# Mutating a minibinder against the small subunit of phenylpropionate dioxygenase

The target is the small subunit of a bacterial phenylpropionate dioxygenase.

Target sequence: MNFENERLATRLVVSEGQLLDSRDWDGWLDLYLTNAEYWIPCWRDELDSTNDPKTELSMIYYSERAGLEDRVYRIKTGRSLASTPLPRTCHIITPTSFKDIGNSFFEVKSNWATFSYKNGTEHYFFGGQIHTLFLDNDKMKIAKRKVLVMNEIIPNVLDIYSV

Starting binder: SPEAEAKIRKIAEEFIQSKKPQKRQLGIALREMVENPDDSAEDWFDESAKNVVAGFKKEGKELILDEKGVLRDII

Modelled complex:
Amino acid sequence: MNFENERLATRLVVSEGQLLDSRDWDGWLDLYLTNAEYWIPCWRDELDSTNDPKTELSMIYYSERAGLEDRVYRIKTGRSLASTPLPRTCHIITPTSFKDIGNSFFEVKSNWATFSYKNGTEHYFFGGQIHTLFLDNDKMKIAKRKVLVMNEIIPNVLDIYSV
Amino acid sequence: SPEAEAKIRKIAEEFIQSKKPQKRQLGIALREMVENPDDSAEDWFDESAKNVVAGFKKEGKELILDEKGVLRDII
Repeated sequence: MNFENERLATRLVVSEGQLLDSRDWDGWLDLYLTNAEYWIPCWRDELDSTNDPKTELSMIYYSERAGLEDRVYRIKTGRSLASTPLPRTCHIITPTSFKDIGNSFFEVKSNWATFSYKNGTEHYFFGGQIHTLFLDNDKMKIAKRKVLVMNEIIPNVLDIYSV
Repeated sequence: SPEAEAKIRKIAEEFIQSKKPQKRQLGIALREMVENPDDSAEDWFDESAKNVVAGFKKEGKELILDEKGVLRDII
């Protein structure tokens, strides 16, 4: 019934990885609503991630887009030592479900993996994620992104281009 | 200081080797704060940062931050 909305939503989710891989930071930020929530929880134990960013650890949590803008600013200006040099990345993203959740909101679940190369060293990240999307004047925007990182990132720093 | 940085890195590595996932994540956060102090300082005013401070306090460690939010010591 909403085949066009499913197409727009899943295309956005896949294109997010492409924008990060091409280092199109402004295009990537434009996918997000200004009040979008961005959340990469930690793990509580072997099975469960943390589930309240106000009282439990997160790898990254921003309640609005401003935090993502700050990270992009640090990357662009060379103030992020961890991002100097930037790795070459390749995002592999497979949408696995789509739901119309009402009021112009949609939910896409996807599997993801990011392969990364920097200074002669390879690393990868992988997991599942959930996008909550809002259809705004025929354009899909991200209202919330929750990212589960299934492998622990003990030897590496996680940043926006890692997921 | 080099002495404080060395102490912080040692504690971070000990925490990273923990069998408890939450303690490992505290260790990773501590390492990031040392390795990326300007990035970490800009993030220290959100709820996630408060949870890291509280987590270390539960482990008997206090993070010493300057007025810009940069980690200076752990005691």

Every structure and binding outcome here is predicted, and none has been measured.

## Trial 1: A29H and E35A

The starting binder has no reliable pose, so A29 and E35, in its second helix, have no assignable contacts. Predicted binding improves greatly, and this variant becomes the baseline. H29 packs against target L57 and M59 and hydrogen-bonds to the S58 backbone, while A35 only grazes target L81. The histidine may supply an anchor, though neither mutation is tested alone.

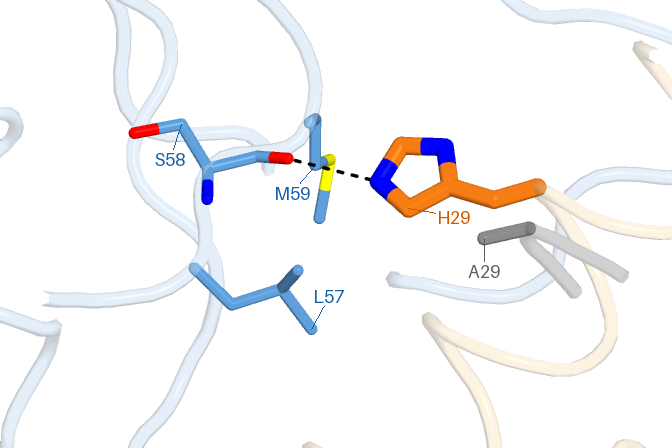
A29H beside target L57, S58 and M59, with the old side chain gray, the new one orange and target residues blue. Dashes in these pictures mark polar contacts in a single prediction; the discussion ignores those that don't recur across predictions.

## Trial 2: D43Y and E47D

Binder D43, in helix 3, makes a backbone hydrogen bond to target R74. Loop residue E47 salt-bridges target K54, lies against Y61 and hydrogen-bonds to S63. The pair comes out far behind in the prediction, with no dependable pose. Aspartate may be too short to reach glutamate's partners, or tyrosine may suit the arginine less than an acid does.

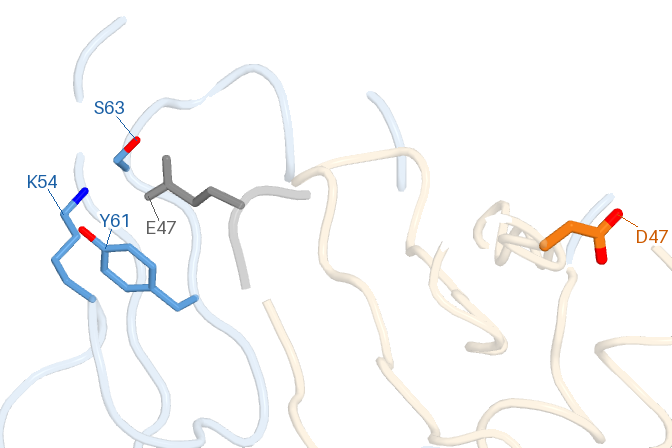
E47D overlaid on the baseline pose, near target K54, Y61 and S63.

## Trial 3: R24K and S48W

Binder R24, in helix 2, salt-bridges target E152, and S48, in helix 4, brushes target Y61. These mutations are predicted to destabilize the complex severely. The binder's placement becomes uncertain, perhaps because tryptophan lacks room or lysine cannot reproduce arginine's pairing geometry.

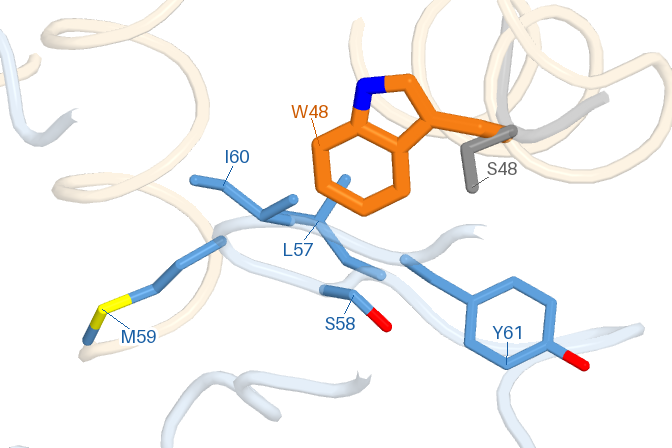
S48W overlaid on the baseline pose, beside target L57 through Y61.

## Trial 4: Q22W, E32Y and N51M

In helix 2, Q22 touches target C42 and E32 touches target V157. N51, in helix 4, hydrogen-bonds to the target backbone at P53, K54 and E56. Predicted binding is reduced. The pose shifts, with W22 meeting target W43 and R44, Y32 staying on target V157, and M51 moving to target L57 and S58. Methionine cannot replace asparagine's hydrogen bonds, which may be part of the cost.

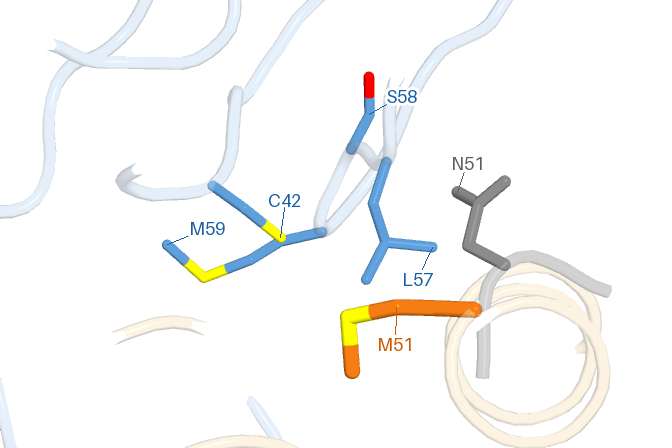
N51M near target C42, L57, S58 and M59, with the old binder overlaid on the new pose.

## Trial 5: P21V, Q25M and D46G

In helix 2, P21 rests on target W43 and D45, and Q25 on target C42, L57 and M59. Loop residue D46 contacts target Y62. Together the mutations are predicted to stabilize the complex greatly, and all are kept.

V21 spans target W43 through E46, M25 lies against target C42, W43 and E152, and G46 makes little contact. Binder R24 gains a salt bridge to target E46. Nonpolar packing and glycine's backbone freedom could both contribute.

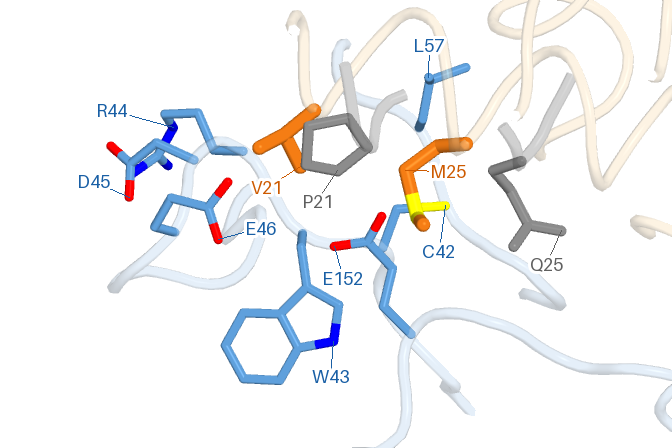
P21V and Q25M with target C42 through E46, L57 and E152.

## Trial 6: D39W and G46Y

Both positions lie in binder loops: D39 salt-bridges target R74, and G46 skims target Y61 and Y62. The change is predicted to be very harmful. W39 touches the arginine without pairing with its charge, Y46 finds no steady partner, and binder F45 loses its backbone hydrogen bond to target Y61. Replacing glycine may distort the neighboring backbone.

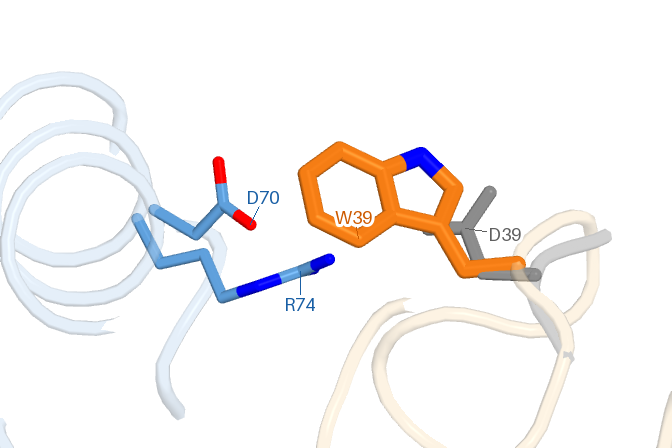
D39W near target D70 and R74, with the old binder overlaid on the new pose.

## Trial 7: R24Y

Binder R24 now bridges target E46 and E152. With tyrosine there, predicted binding falls sharply. No reliable pose remains, suggesting that this acidic patch needs a positive partner, which a neutral ring cannot provide.

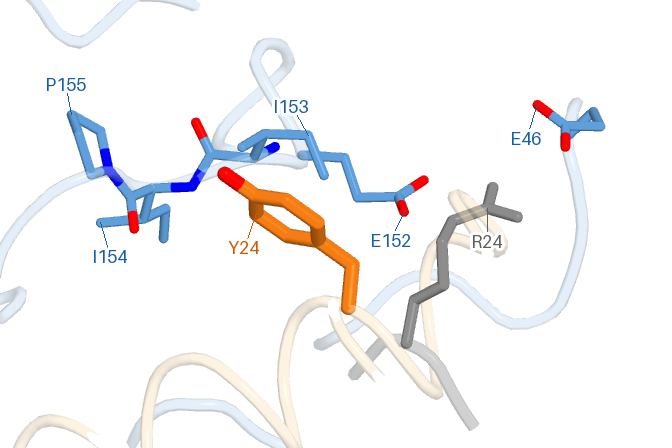
R24Y overlaid on the baseline pose, near target E46 and E152 through P155.

## Trial 8: Q22N and E47Y

Binder Q22 hydrogen-bonds to the backbone of target W43 and touches R44. Binder E47 pairs its backbone with target Y61 and hydrogen-bonds to S63. The variant lands far behind in the prediction and cannot be placed with confidence. Losing the carboxylate beside target S63 is a plausible cause, as is the shorter reach of asparagine.

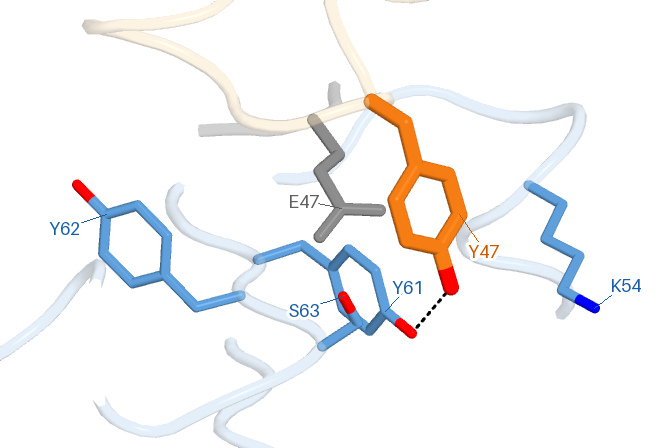
E47Y with target K54, Y61, Y62 and S63.

## Trial 9: V21K and I28Q

Binder V21 covers target W43 through E46, while I28, also in helix 2, lightly touches target M59, E152 and I154. Predicted binding is greatly reduced. Yet K21 salt-bridges target E46 and E152, and Q28 hydrogen-bonds to the target backbone at I154 and N156. These bonds may not repay the cost of stripping water from polar groups, and binder M25 also loses contact with target W43.

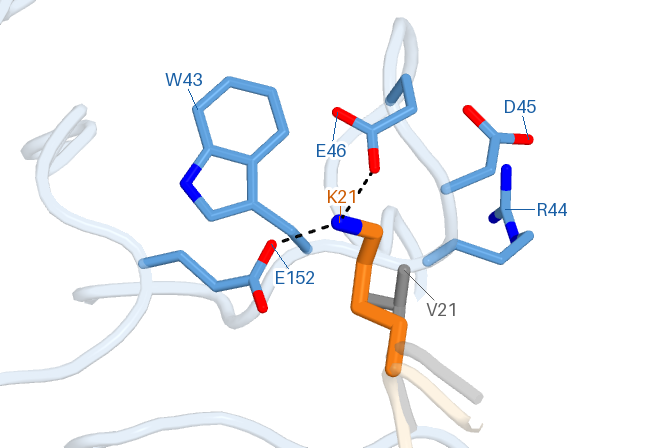
V21K with target W43 through E46 and E152.

## Trial 10: E32M

Binder E32 sits against target V157 and hydrogen-bonds to the L158 backbone. Methionine is predicted to be helpful and joins the baseline. M32 packs against target L158, binder I28 settles onto target E152, and binder A35 and N36 engage target N156. An uncharged, flexible chain probably suits this hydrophobic stretch better than a carboxylate.

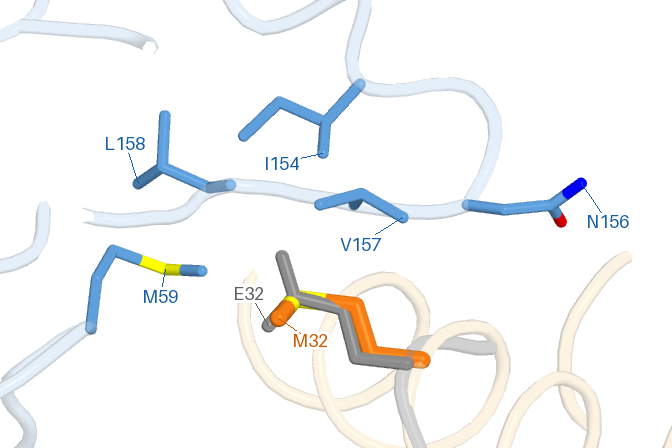
E32M among target M59, I154, N156, V157 and L158.

## Trial 11: G46L and N51L

Binder G46 has only glancing contact with target Y61 and Y62, whereas N51 bonds to the target backbone at P53, K54 and E56. The leucines are predicted to destabilize the complex strongly. L51 keeps the packing on target T55 and E56 but loses the hydrogen bonds, and L46 has no lasting contact. Binder F45 again loses its bond to target Y61, consistent with a need for glycine next door.

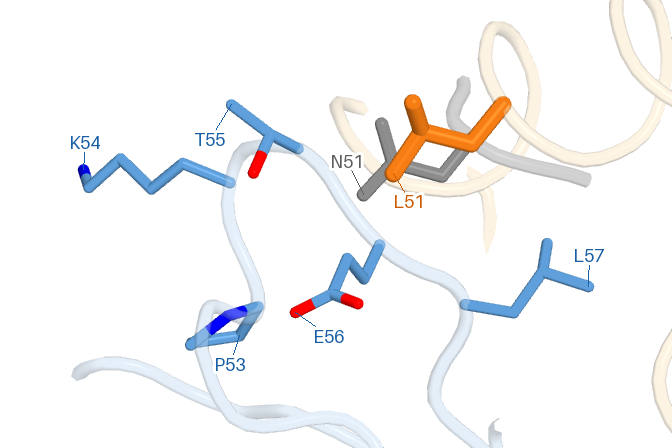
N51L beside target P53 through L57.

## Trial 12: A35N and W44L

Binder A35 touches target N156, and W44, in helix 3, contacts target R71, A82, V157 and D159. This pair comes out ahead in the prediction and is carried forward. N35 only brushes target P155 and N156, and L44 makes a backbone hydrogen bond to target R71. Binder R31 and M32 lose some interactions, so the contacts do not explain the gain.

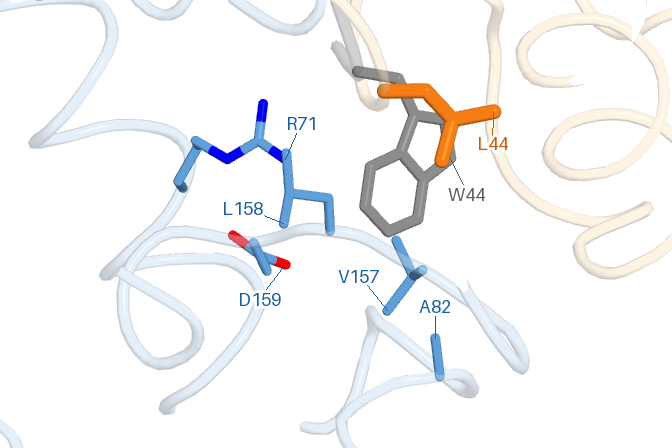
W44L with target R71, A82 and V157 through D159.

## Trial 13: D39W and F45L

Binder D39 pairs with target R74, and F45, in helix 3, bonds backbone to backbone with target Y61. Predicted binding drops. L45 retains that bond, and W39 spreads over target R71, R74 and S80. The added packing may not make up for the missing salt bridge, though the leucine could share the blame.

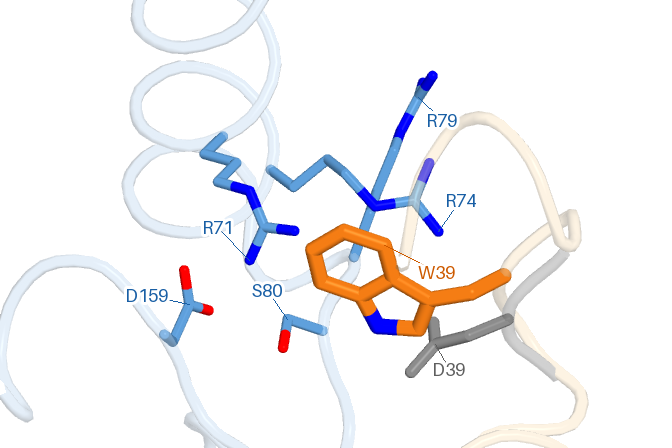
D39W near target R71, R74, R79, S80 and D159.

## Trial 14: I28L

Binder I28 lies against target E152 and I154. Predicted binding is essentially unchanged, and the baseline keeps isoleucine. L28 packs only on target E152, so the site seems to tolerate a differently branched hydrophobic chain.

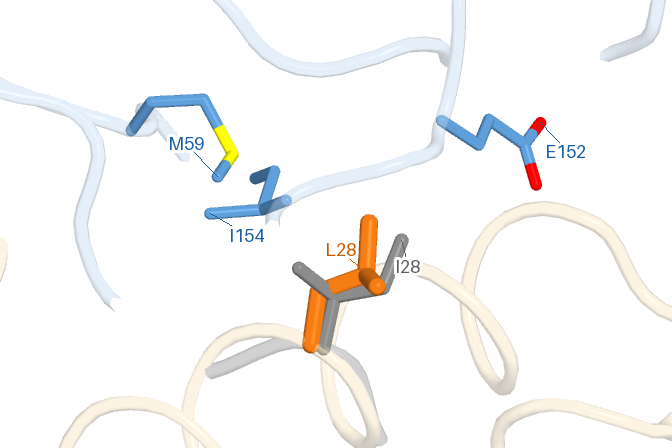
I28L with target M59, E152 and I154.

## Trial 15: R31I and F45V

Binder R31, in helix 2, grazes target I154, while F45 holds target Y61 through its backbone. The combination is predicted to be harmful. I31 has no steady contact, while V45 keeps the backbone bond and adds packing on target M59. The contacts offer no clear reason, though both new residues are beta-branched and might fit their helices poorly.

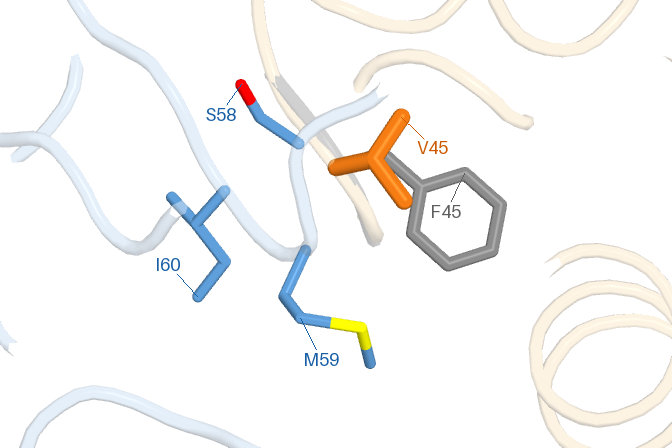
F45V beside target S58, M59 and I60.

## Trial 16: V21K, I28Q and E47Y

Binder V21 contacts target W43 through E46, I28 contacts target E152 and I154, and E47 grips target Y61 through S63. The prediction puts this variant far behind. K21 salt-bridges target E152 and Q28 bonds to the target backbone, but binder M25 loses packing on target W43 and E152. Y47 keeps the backbone bond to target Y61 without the bonds to S63. Either loss could outweigh the new contacts.

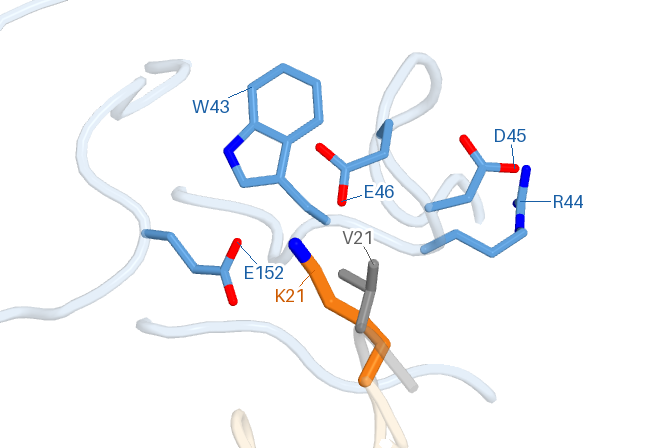
V21K beside target W43 through E46 and E152.

## Trial 17: N35D and D39E

Binder N35 sits at the edge of target P155 and N156, and D39 salt-bridges target R74. The pair is predicted to be harmless but no better, so the baseline stands. D35 remains peripheral, while E39 keeps the salt bridge and adds a hydrogen bond to target S80. Charge may matter more than length at position 39.

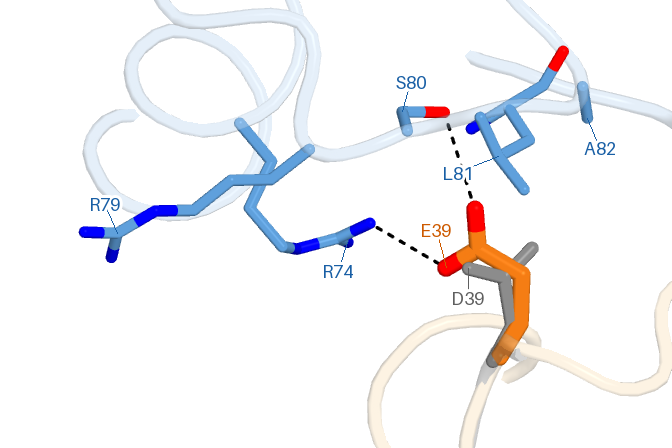
D39E with target R74 and R79 through A82.

## The resulting design

The best design comes from trial 12, with predicted binding far above the start. It carries P21V, Q25M, A29H, E32M, E35N (by way of alanine), W44L and D46G.

Final binder: SPEAEAKIRKIAEEFIQSKKVQKRMLGIHLRMMVNNPDDSAEDLFGESAKNVVAGFKKEGKELILDEKGVLRDII

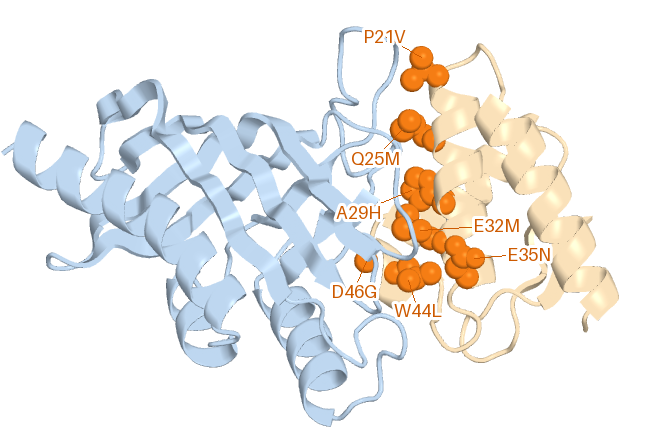
The final complex, with the target pale blue, the binder pale orange and side chains that differ from the start as orange spheres.

## What this target wants from a binder

Along binder helix 2, the predictions favor nonpolar side chains: V21 and M25 around target W43, isoleucine or leucine at 28, and M32 against target M59, I154 and V157. They also favor R24 between target E46 and E152, and H29 bonding to the backbone of target S58.

Further along, they favor an acid at binder 39 and 43 facing target R74, leucine over tryptophan at 44, and glycine at 46, between the residues whose backbones pair with target Y61. Binder E47 and N51 supply hydrogen bonds to target S63 and to the target's P53 to E56 loop, respectively.

The predictions disfavor replacing binder R24 or E47, adding bulk at 39, 46 or 48, making 51 hydrophobic, and making 21 and 28 polar together, even when new salt bridges appear. Only positions 24, 28 and 32 are tested singly, so the other preferences are inferred from combined mutations.